The target is a bacterial LuxR family transcriptional regulator.

Target sequence: MSIRITITDDHAIVREGLAALLSTRTDMEIVGEASTGHQTLDLVQRTQPDVAIIDLALPDIDGFEVVEHLRTLAPQTAVVLLTMHRSRQHVRRAFALGVSAYVLKESAGADLIEAVRAAHQKRRYISPTLADVLLEQDEPSPLERLSERERQVLVRVVRGMSSAEIAEELHLSPKTVETYRSRIMDKLDIHDIPGLVKFAIQEGLISLD

Starting binder: DVTPDELMTTLEEAVSSGGSREEILRILRRALRAVLRIIRRNQQNPPDDDDDPDDDDFDPEELHDIVRRLFDILFRRW

All structures here are computed, as is every verdict on whether an edit strengthens, weakens or maintains binding; nothing was measured.

The first step combines Gln43Leu and Arg68Tyr. In the binder's helix 2, Gln43 grazes the target's Ser23; in helix 3, Arg68 rests against target Gly109 and hydrogen-bonds to its backbone. Should these edits be adopted, the target is predicted to be held far more weakly. No reliable pose emerges, and the starting binder remains the incumbent. A rigid ring may fit poorly beside Gly109, but either edit could be responsible.

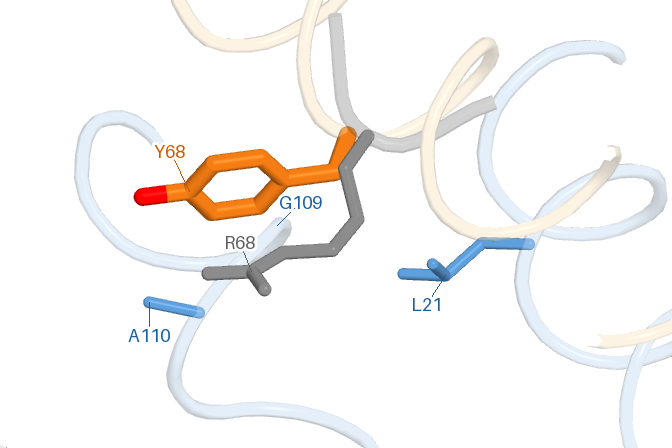
Arg68Tyr near target Leu21, Gly109 and Ala110, with the old side chain gray, the new one orange and target residues blue. Dashes in these pictures mark polar contacts in a single prediction; only those that persist from model to model count as bonds in the text.

Ile39Ala shortens a helix 2 side chain that lies against the target's Ser23 and Thr24. As long as it is included, the binder is expected to outbind the incumbent, and the edit is carried forward. Ala39 keeps only Ser23, but binder Val35 now reaches target Ala20, Leu36 reaches Ala19, and Gln43 hydrogen-bonds to the backbone of Arg25. Removing bulk probably lets the helix settle closer.

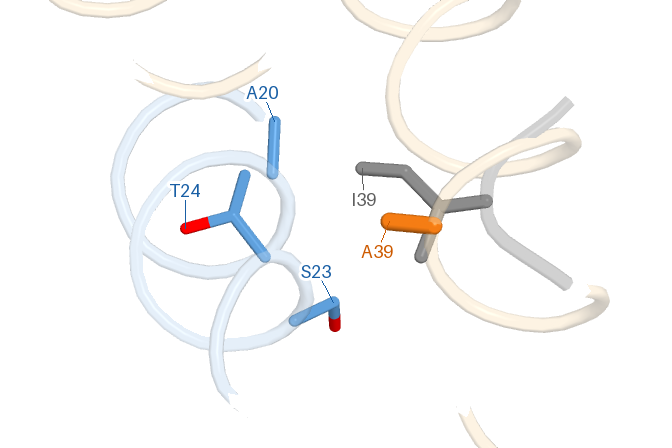
Ile39Ala beside target Ala20, Ser23 and Thr24.

Leu32Thr alters a helix 2 residue covering the target's Glu16 and Gly17. For binding, the edit is predicted to be neutral, and it is not kept. Thr32 retains Glu16 but leaves Gly17, while binder His64 gains a hydrogen bond to the target's Gly109 backbone. Such small adjustments may offset the lost coverage.

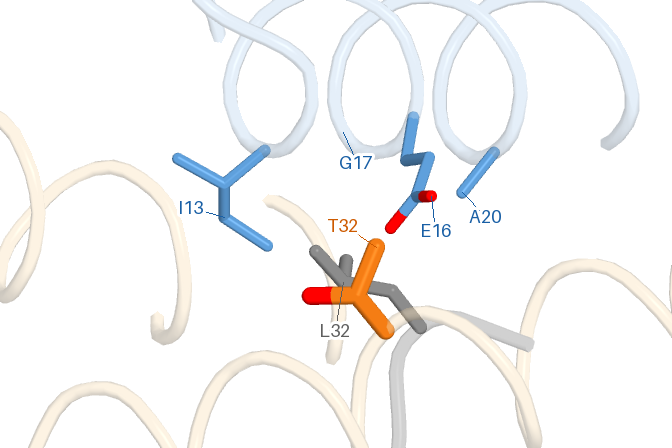
Leu32Thr with target Ile13, Glu16, Gly17 and Ala20.

Pro60Lys changes a helix 3 residue that only brushes the target's Thr24 and Arg25. Should it be adopted, the modelled grip on the target weakens, so the incumbent stands. Lys60 does reach target Thr26, but it may bring unwelcome positive charge near Arg25 or sacrifice useful rigidity from the proline.

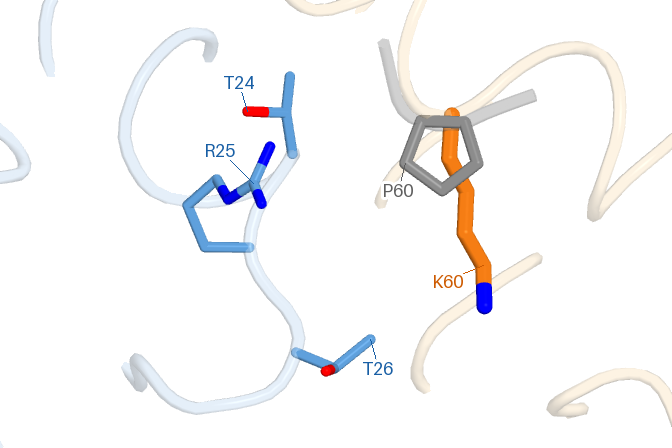
Pro60Lys near target Thr24, Arg25 and Thr26.

The next step joins Leu36Ile, Leu63Thr, Phe75His and Trp78Thr. Leu36 in helix 2 touches the target's Ala19 and Ala20. In helix 3, Leu63 meets target Thr24, and Phe75 meets Val14 and Lys105, while the terminal Trp78 has no stable partner. With these included, the binder is predicted to underperform the incumbent, and they are dropped. Ile36 keeps its partners, Thr63 adds target Ala20 and Leu21, and Thr78 stays free. His75 moves to target Met84 and Glu106. Uncovering the nonpolar Val14 is a plausible cost, though no edit is isolated.

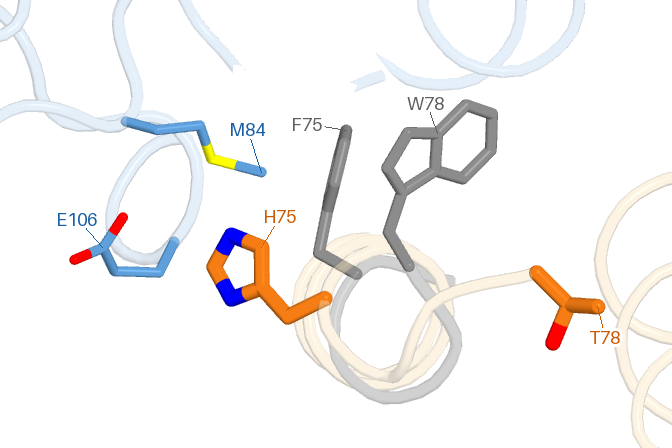
Phe75His and Trp78Thr near target Met84 and Glu106, with the old binder laid onto the new pose.

Leu25Ile, Ala39Lys, Pro60Ile and Phe71His arrive together. Leu25 in helix 2 skims the target's Ile13, Ala39 touches Ser23, and Pro60 skims Thr24 and Arg25. Phe71 in helix 3 lies over target Gly17, Leu18 and Ala108. For binding, this set is predicted to be severely detrimental, and it is discarded. No credible complex forms in the model. Lysine may crowd a spot where trimming helped, and histidine may be too polar for its surroundings, but the blame cannot be divided.

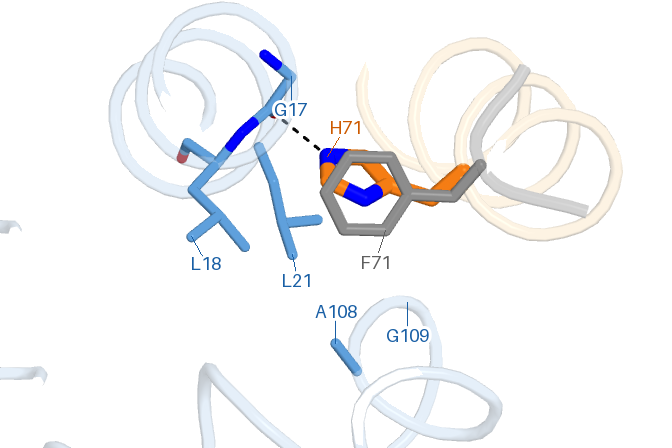
Phe71His with target Gly17, Leu18, Leu21, Ala108 and Gly109.

Phe75Leu, made alone, replaces the ring that contacts the target's Val14 and Lys105. Should it be adopted, the target is expected to be held more weakly, so Phe75 stays. Leu75 touches target Lys105 and Glu106 but loses Val14, and binder Leu28 loses Ile13. Nonpolar character alone seems insufficient: the side chain probably needs enough size to span Val14 and Lys105.

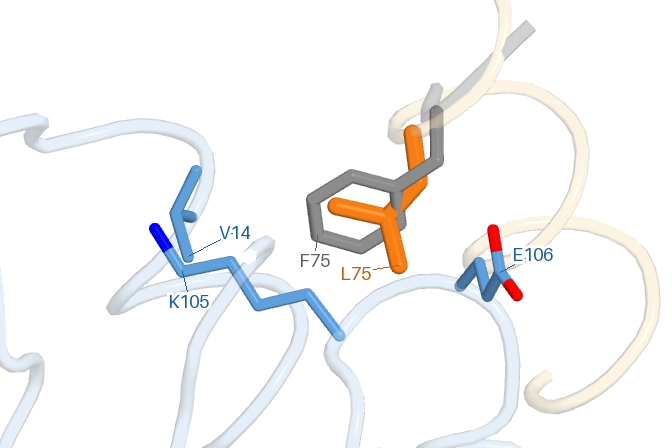
Phe75Leu among target Val14, Lys105 and Glu106.

Leu32Phe returns to the leucine over the target's Glu16 and Gly17. As long as it is included, the binder is predicted to outbind the incumbent, which it replaces. Phe32 keeps both partners and extends to target Ile13 and Ala20. Glycine has no side chain, so Gly17 leaves a shallow hollow on the target's helix. A broad ring likely fills it in a way that neither leucine nor threonine can.

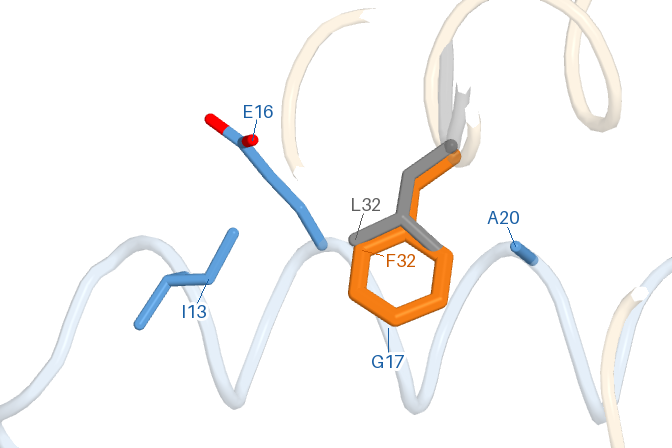
Leu32Phe against target Ile13, Glu16, Gly17 and Ala20.

Leu25Phe and Leu36Gln both fall in helix 2, where Leu25 hardly reaches the target's Ile13 and Leu36 rests on Ala19 and Ala20. For binding, the pair is computed to be beneficial, and both are carried forward. Phe25 makes firm contact with target Ile13, which binder Leu28 also regains, and Gln36 keeps both alanines. Better burial of Ile13 may explain the gain, or glutamine may suit a partly exposed edge; the two edits are not separated.

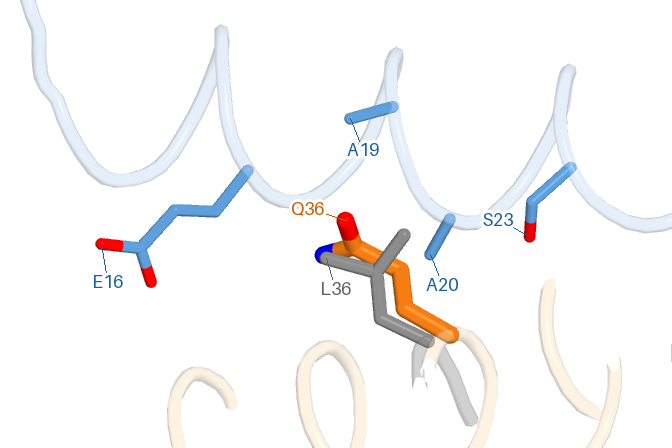
Leu36Gln beside target Glu16, Ala19, Ala20 and Ser23.

Leu74Lys puts a charge into helix 3 where leucine contacts the target's Ile13. Should it be adopted, the predicted hold on the target loosens, and the incumbent is retained. Lys74 scarcely meets Ile13, and binder Trp78 loses contacts it had acquired with target His11 and Val14. This nonpolar patch probably offers nothing to compensate a charged group for leaving water.

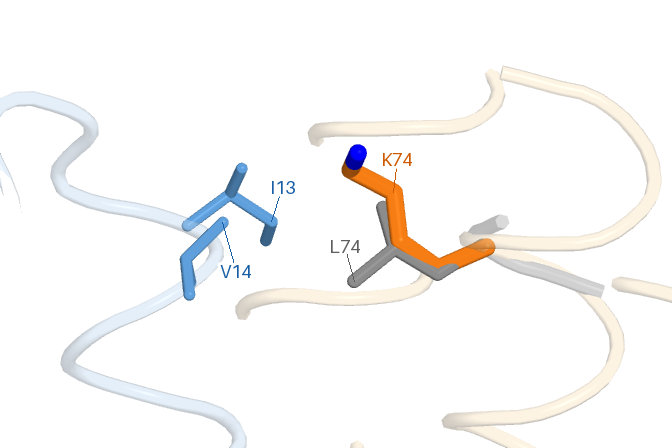
Leu74Lys near target Ile13 and Val14.

The following step makes Gln43Arg, Arg68Glu, Phe71Leu and Trp78Met. Gln43 lightly brushes the target's Ser23, Arg25 and Thr26, and Arg68 lies against Gly109 and Ala110. Phe71 covers target Gly17, Leu18, Leu21 and Gly109, while Trp78 touches His11, Ile13, Val14 and Met84. With these included, the binder is expected to outbind the incumbent, and all are kept.

Arg43 stays marginal, and Glu68 keeps the same partners despite its reversed charge. Leu71 retains target Gly17 and Leu21, and Met78 retains His11 and Val14. Meanwhile, binder His64 gains target Leu21 and Leu74 gains Val14. Smaller side chains may let helix 3 seat better, although no single edit can take the credit.

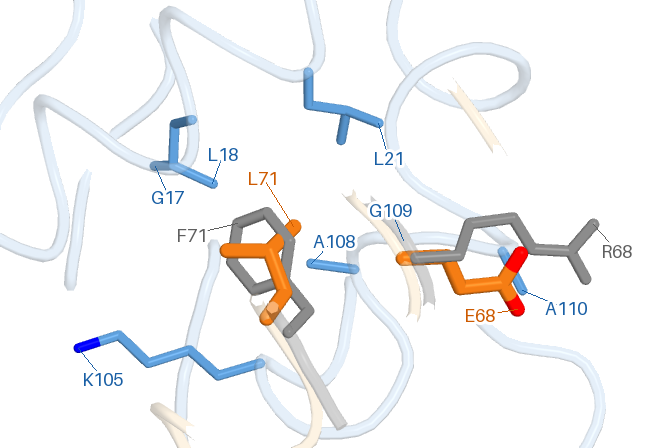
Phe71Leu and Arg68Glu with target Gly17, Leu18, Leu21, Gly109 and Ala110.

Asp49Pro alters a binder loop residue with no lasting target contact. For binding, it is predicted to be neutral, and it is left out. Pro49 also stays clear of the target, which likely explains why removing a charge and stiffening the backbone matter so little.

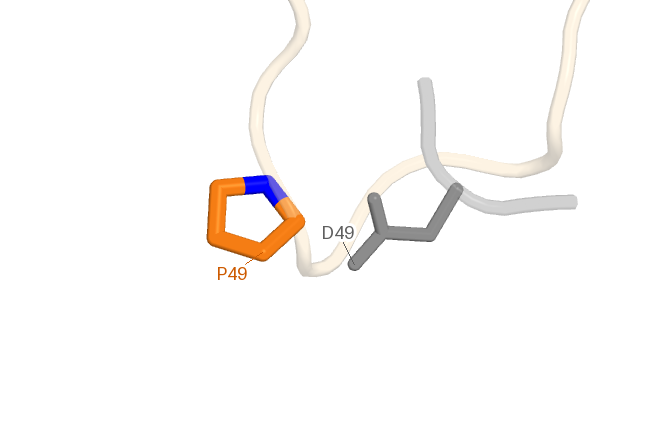
Asp49Pro, with the old binder laid onto the new pose and no target residue close enough to draw.

Arg77His changes a residue at the end of helix 3 that makes no consistent contact with the target. Should it be adopted, the target is expected to be held about equally tightly, and the incumbent stays. His77 finds no partner either, so this position probably faces solvent.

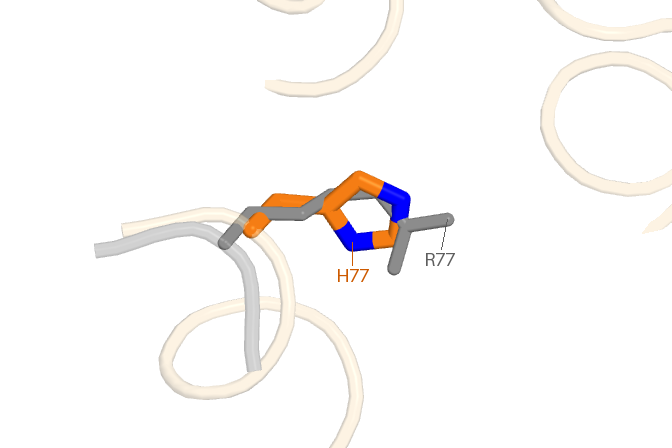
Arg77His, with no target residue close enough to draw.

Leu71Gln swaps the leucine against the target's Gly17 and Leu21 for a polar residue of similar size. As long as it is included, the binder is predicted to underperform the incumbent, so Leu71 remains. Gln71 hydrogen-bonds to the backbones of target Gly17 and Gly109 but gives up the contact with Leu21. These bonds probably fail to repay the cost of stripping water from the amide and losing nonpolar packing.

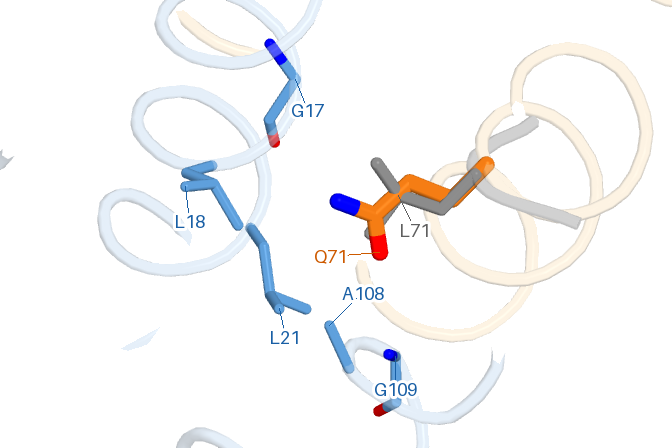
Leu71Gln among target Gly17, Leu18, Leu21, Ala108 and Gly109.

Phe25Val, Val35Gln, Phe75Trp and Met78Tyr come as a group. Phe25 touches the target's Ile13 and Val35 its Ala20, while Phe75 spans Val14 and Lys105 and Met78 meets His11 and Val14. For binding, the group is predicted to be strongly detrimental, and it is set aside. There is no dependable pose to inspect. Glutamine may suit Ala20 poorly, or the enlarged side chains may crowd each other near Val14, but the cause is unresolved.

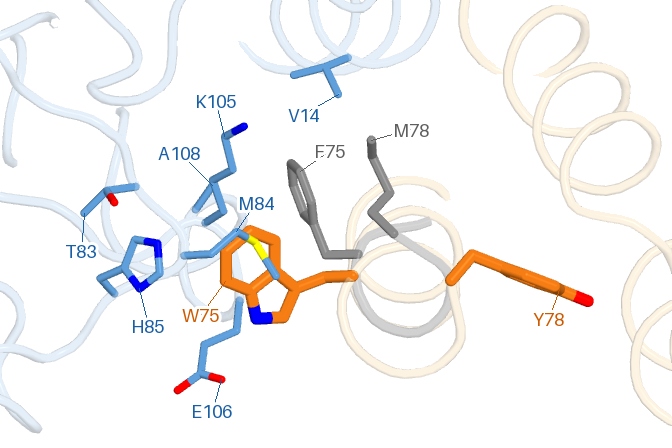
Phe75Trp and Met78Tyr near target Val14, Met84, Lys105 and Glu106, with the variant laid onto the earlier design's pose.

Phe75Trp appears again, now with Phe25Ile, Arg33Glu and Glu61Ala. Phe75 contacts the target's Val14 and Lys105, and Phe25 its Ile13. Arg33 in helix 2 forms a salt bridge with target Glu16, as Glu61 in helix 3 does with Arg25. Should these edits be adopted, the predicted hold on the target is about the same, and none is kept.

Ile25 still touches Ile13, but both salt bridges vanish. Trp75 keeps the old partners, adds target Glu106 and hydrogen-bonds to the Lys105 backbone. Tryptophan can apparently fit here, so it is unlikely to explain the previous result alone. The bridges may be worth little, or gains elsewhere may mask their loss.

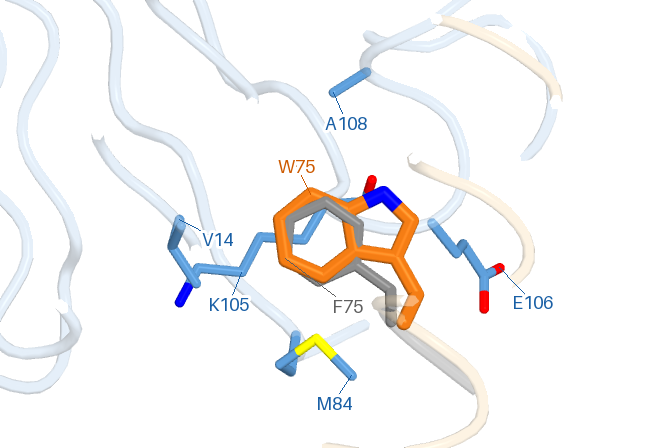
Phe75Trp with target Val14, Met84, Lys105, Glu106 and Ala108.

Another step groups Phe25Tyr, Arg29Val, Arg33Lys and Leu63Ser. Phe25 and its helix 2 neighbor Arg29 touch the target's Ile13, Arg29 and Arg33 both form salt bridges with Glu16, and Leu63 meets Thr24. With these included, the binder is expected to track the incumbent closely, and the incumbent stands. Tyr25 and Val29 stay on Ile13, and Ser63 on Thr24. The salt bridges disappear, though Lys33 leans against Glu16 and binder Gln36 hydrogen-bonds to it. Glu16 seems able to accept a neutral partner.

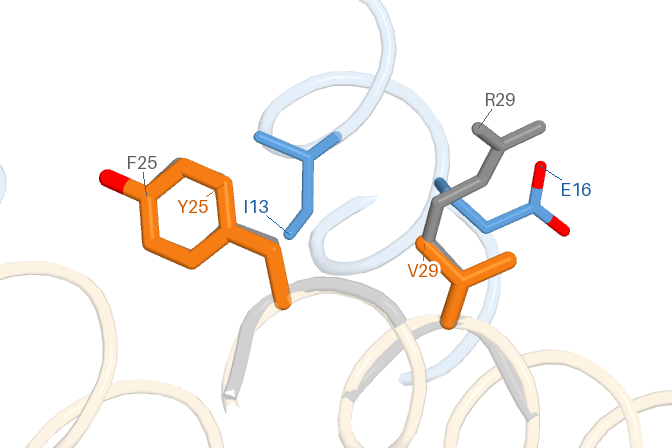
Arg29Val and Phe25Tyr beside target Ile13 and Glu16.

Val67Ala trims a helix 3 residue touching the target's Ala20 and Leu21. For binding, the edit is computed to be neutral, and Val67 stays. Ala67 keeps only Leu21, while binder His64 shifts its hydrogen bond from the target's Gly109 backbone to Thr24. That rearrangement may make up for the smaller side chain.

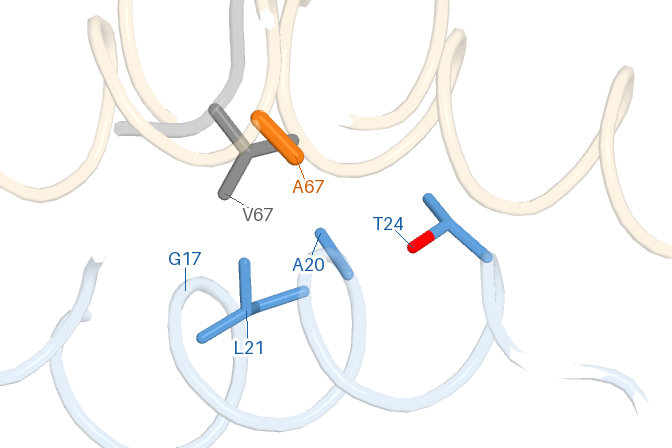
Val67Ala with target Gly17, Ala20, Leu21 and Thr24.

The best design overall carries Leu25Phe, Leu32Phe, Leu36Gln, Ile39Ala, Gln43Arg, Arg68Glu, Phe71Leu and Trp78Met. It is predicted to bind far better than the starting binder, with a confidently modelled interface.

Final sequence: DVTPDELMTTLEEAVSSGGSREEIFRILRRAFRAVQRIARRNRQNPPDDDDDPDDDDFDPEELHDIVERLLDILFRRM

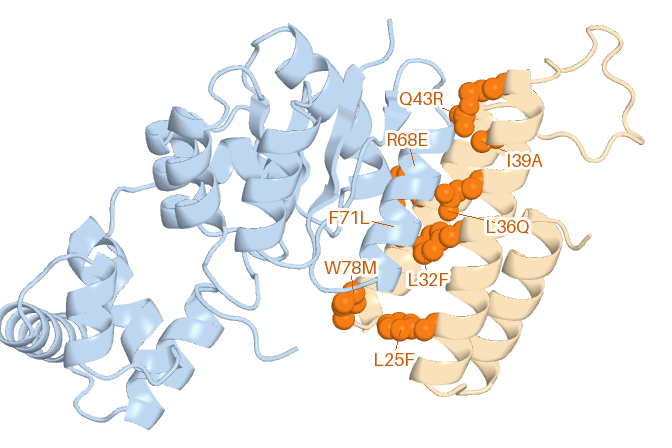
The whole final complex, with the target pale blue, the binder pale orange and side chains that differ from the start as orange spheres.

The predictions favor a binder whose helices 2 and 3 cover the target's largely nonpolar stripe of Ile13, Val14, Gly17, Ala20 and Leu21. The clearest preferences, each supported by a single edit, are an aromatic ring at binder position 32 over Gly17, a small residue at 39 beside Ser23, nonpolar side chains such as leucine at 71 and 74, and a large aromatic at 75 spanning Val14 and Lys105. Phenylalanine, isoleucine and tyrosine at 25 all reach Ile13, while Gln36, Arg43, Glu68 and Met78 are supported only in combination with other edits.

Binder positions 49, 67 and 77 tolerate the substitutions tried, and the salt bridges to target Glu16 and Arg25 appear replaceable. The predictions argue against lysine at binder position 60, shrinking the ring at 75 to leucine, and polar or charged groups at 71 and 74, even when the replacement offers new hydrogen bonds.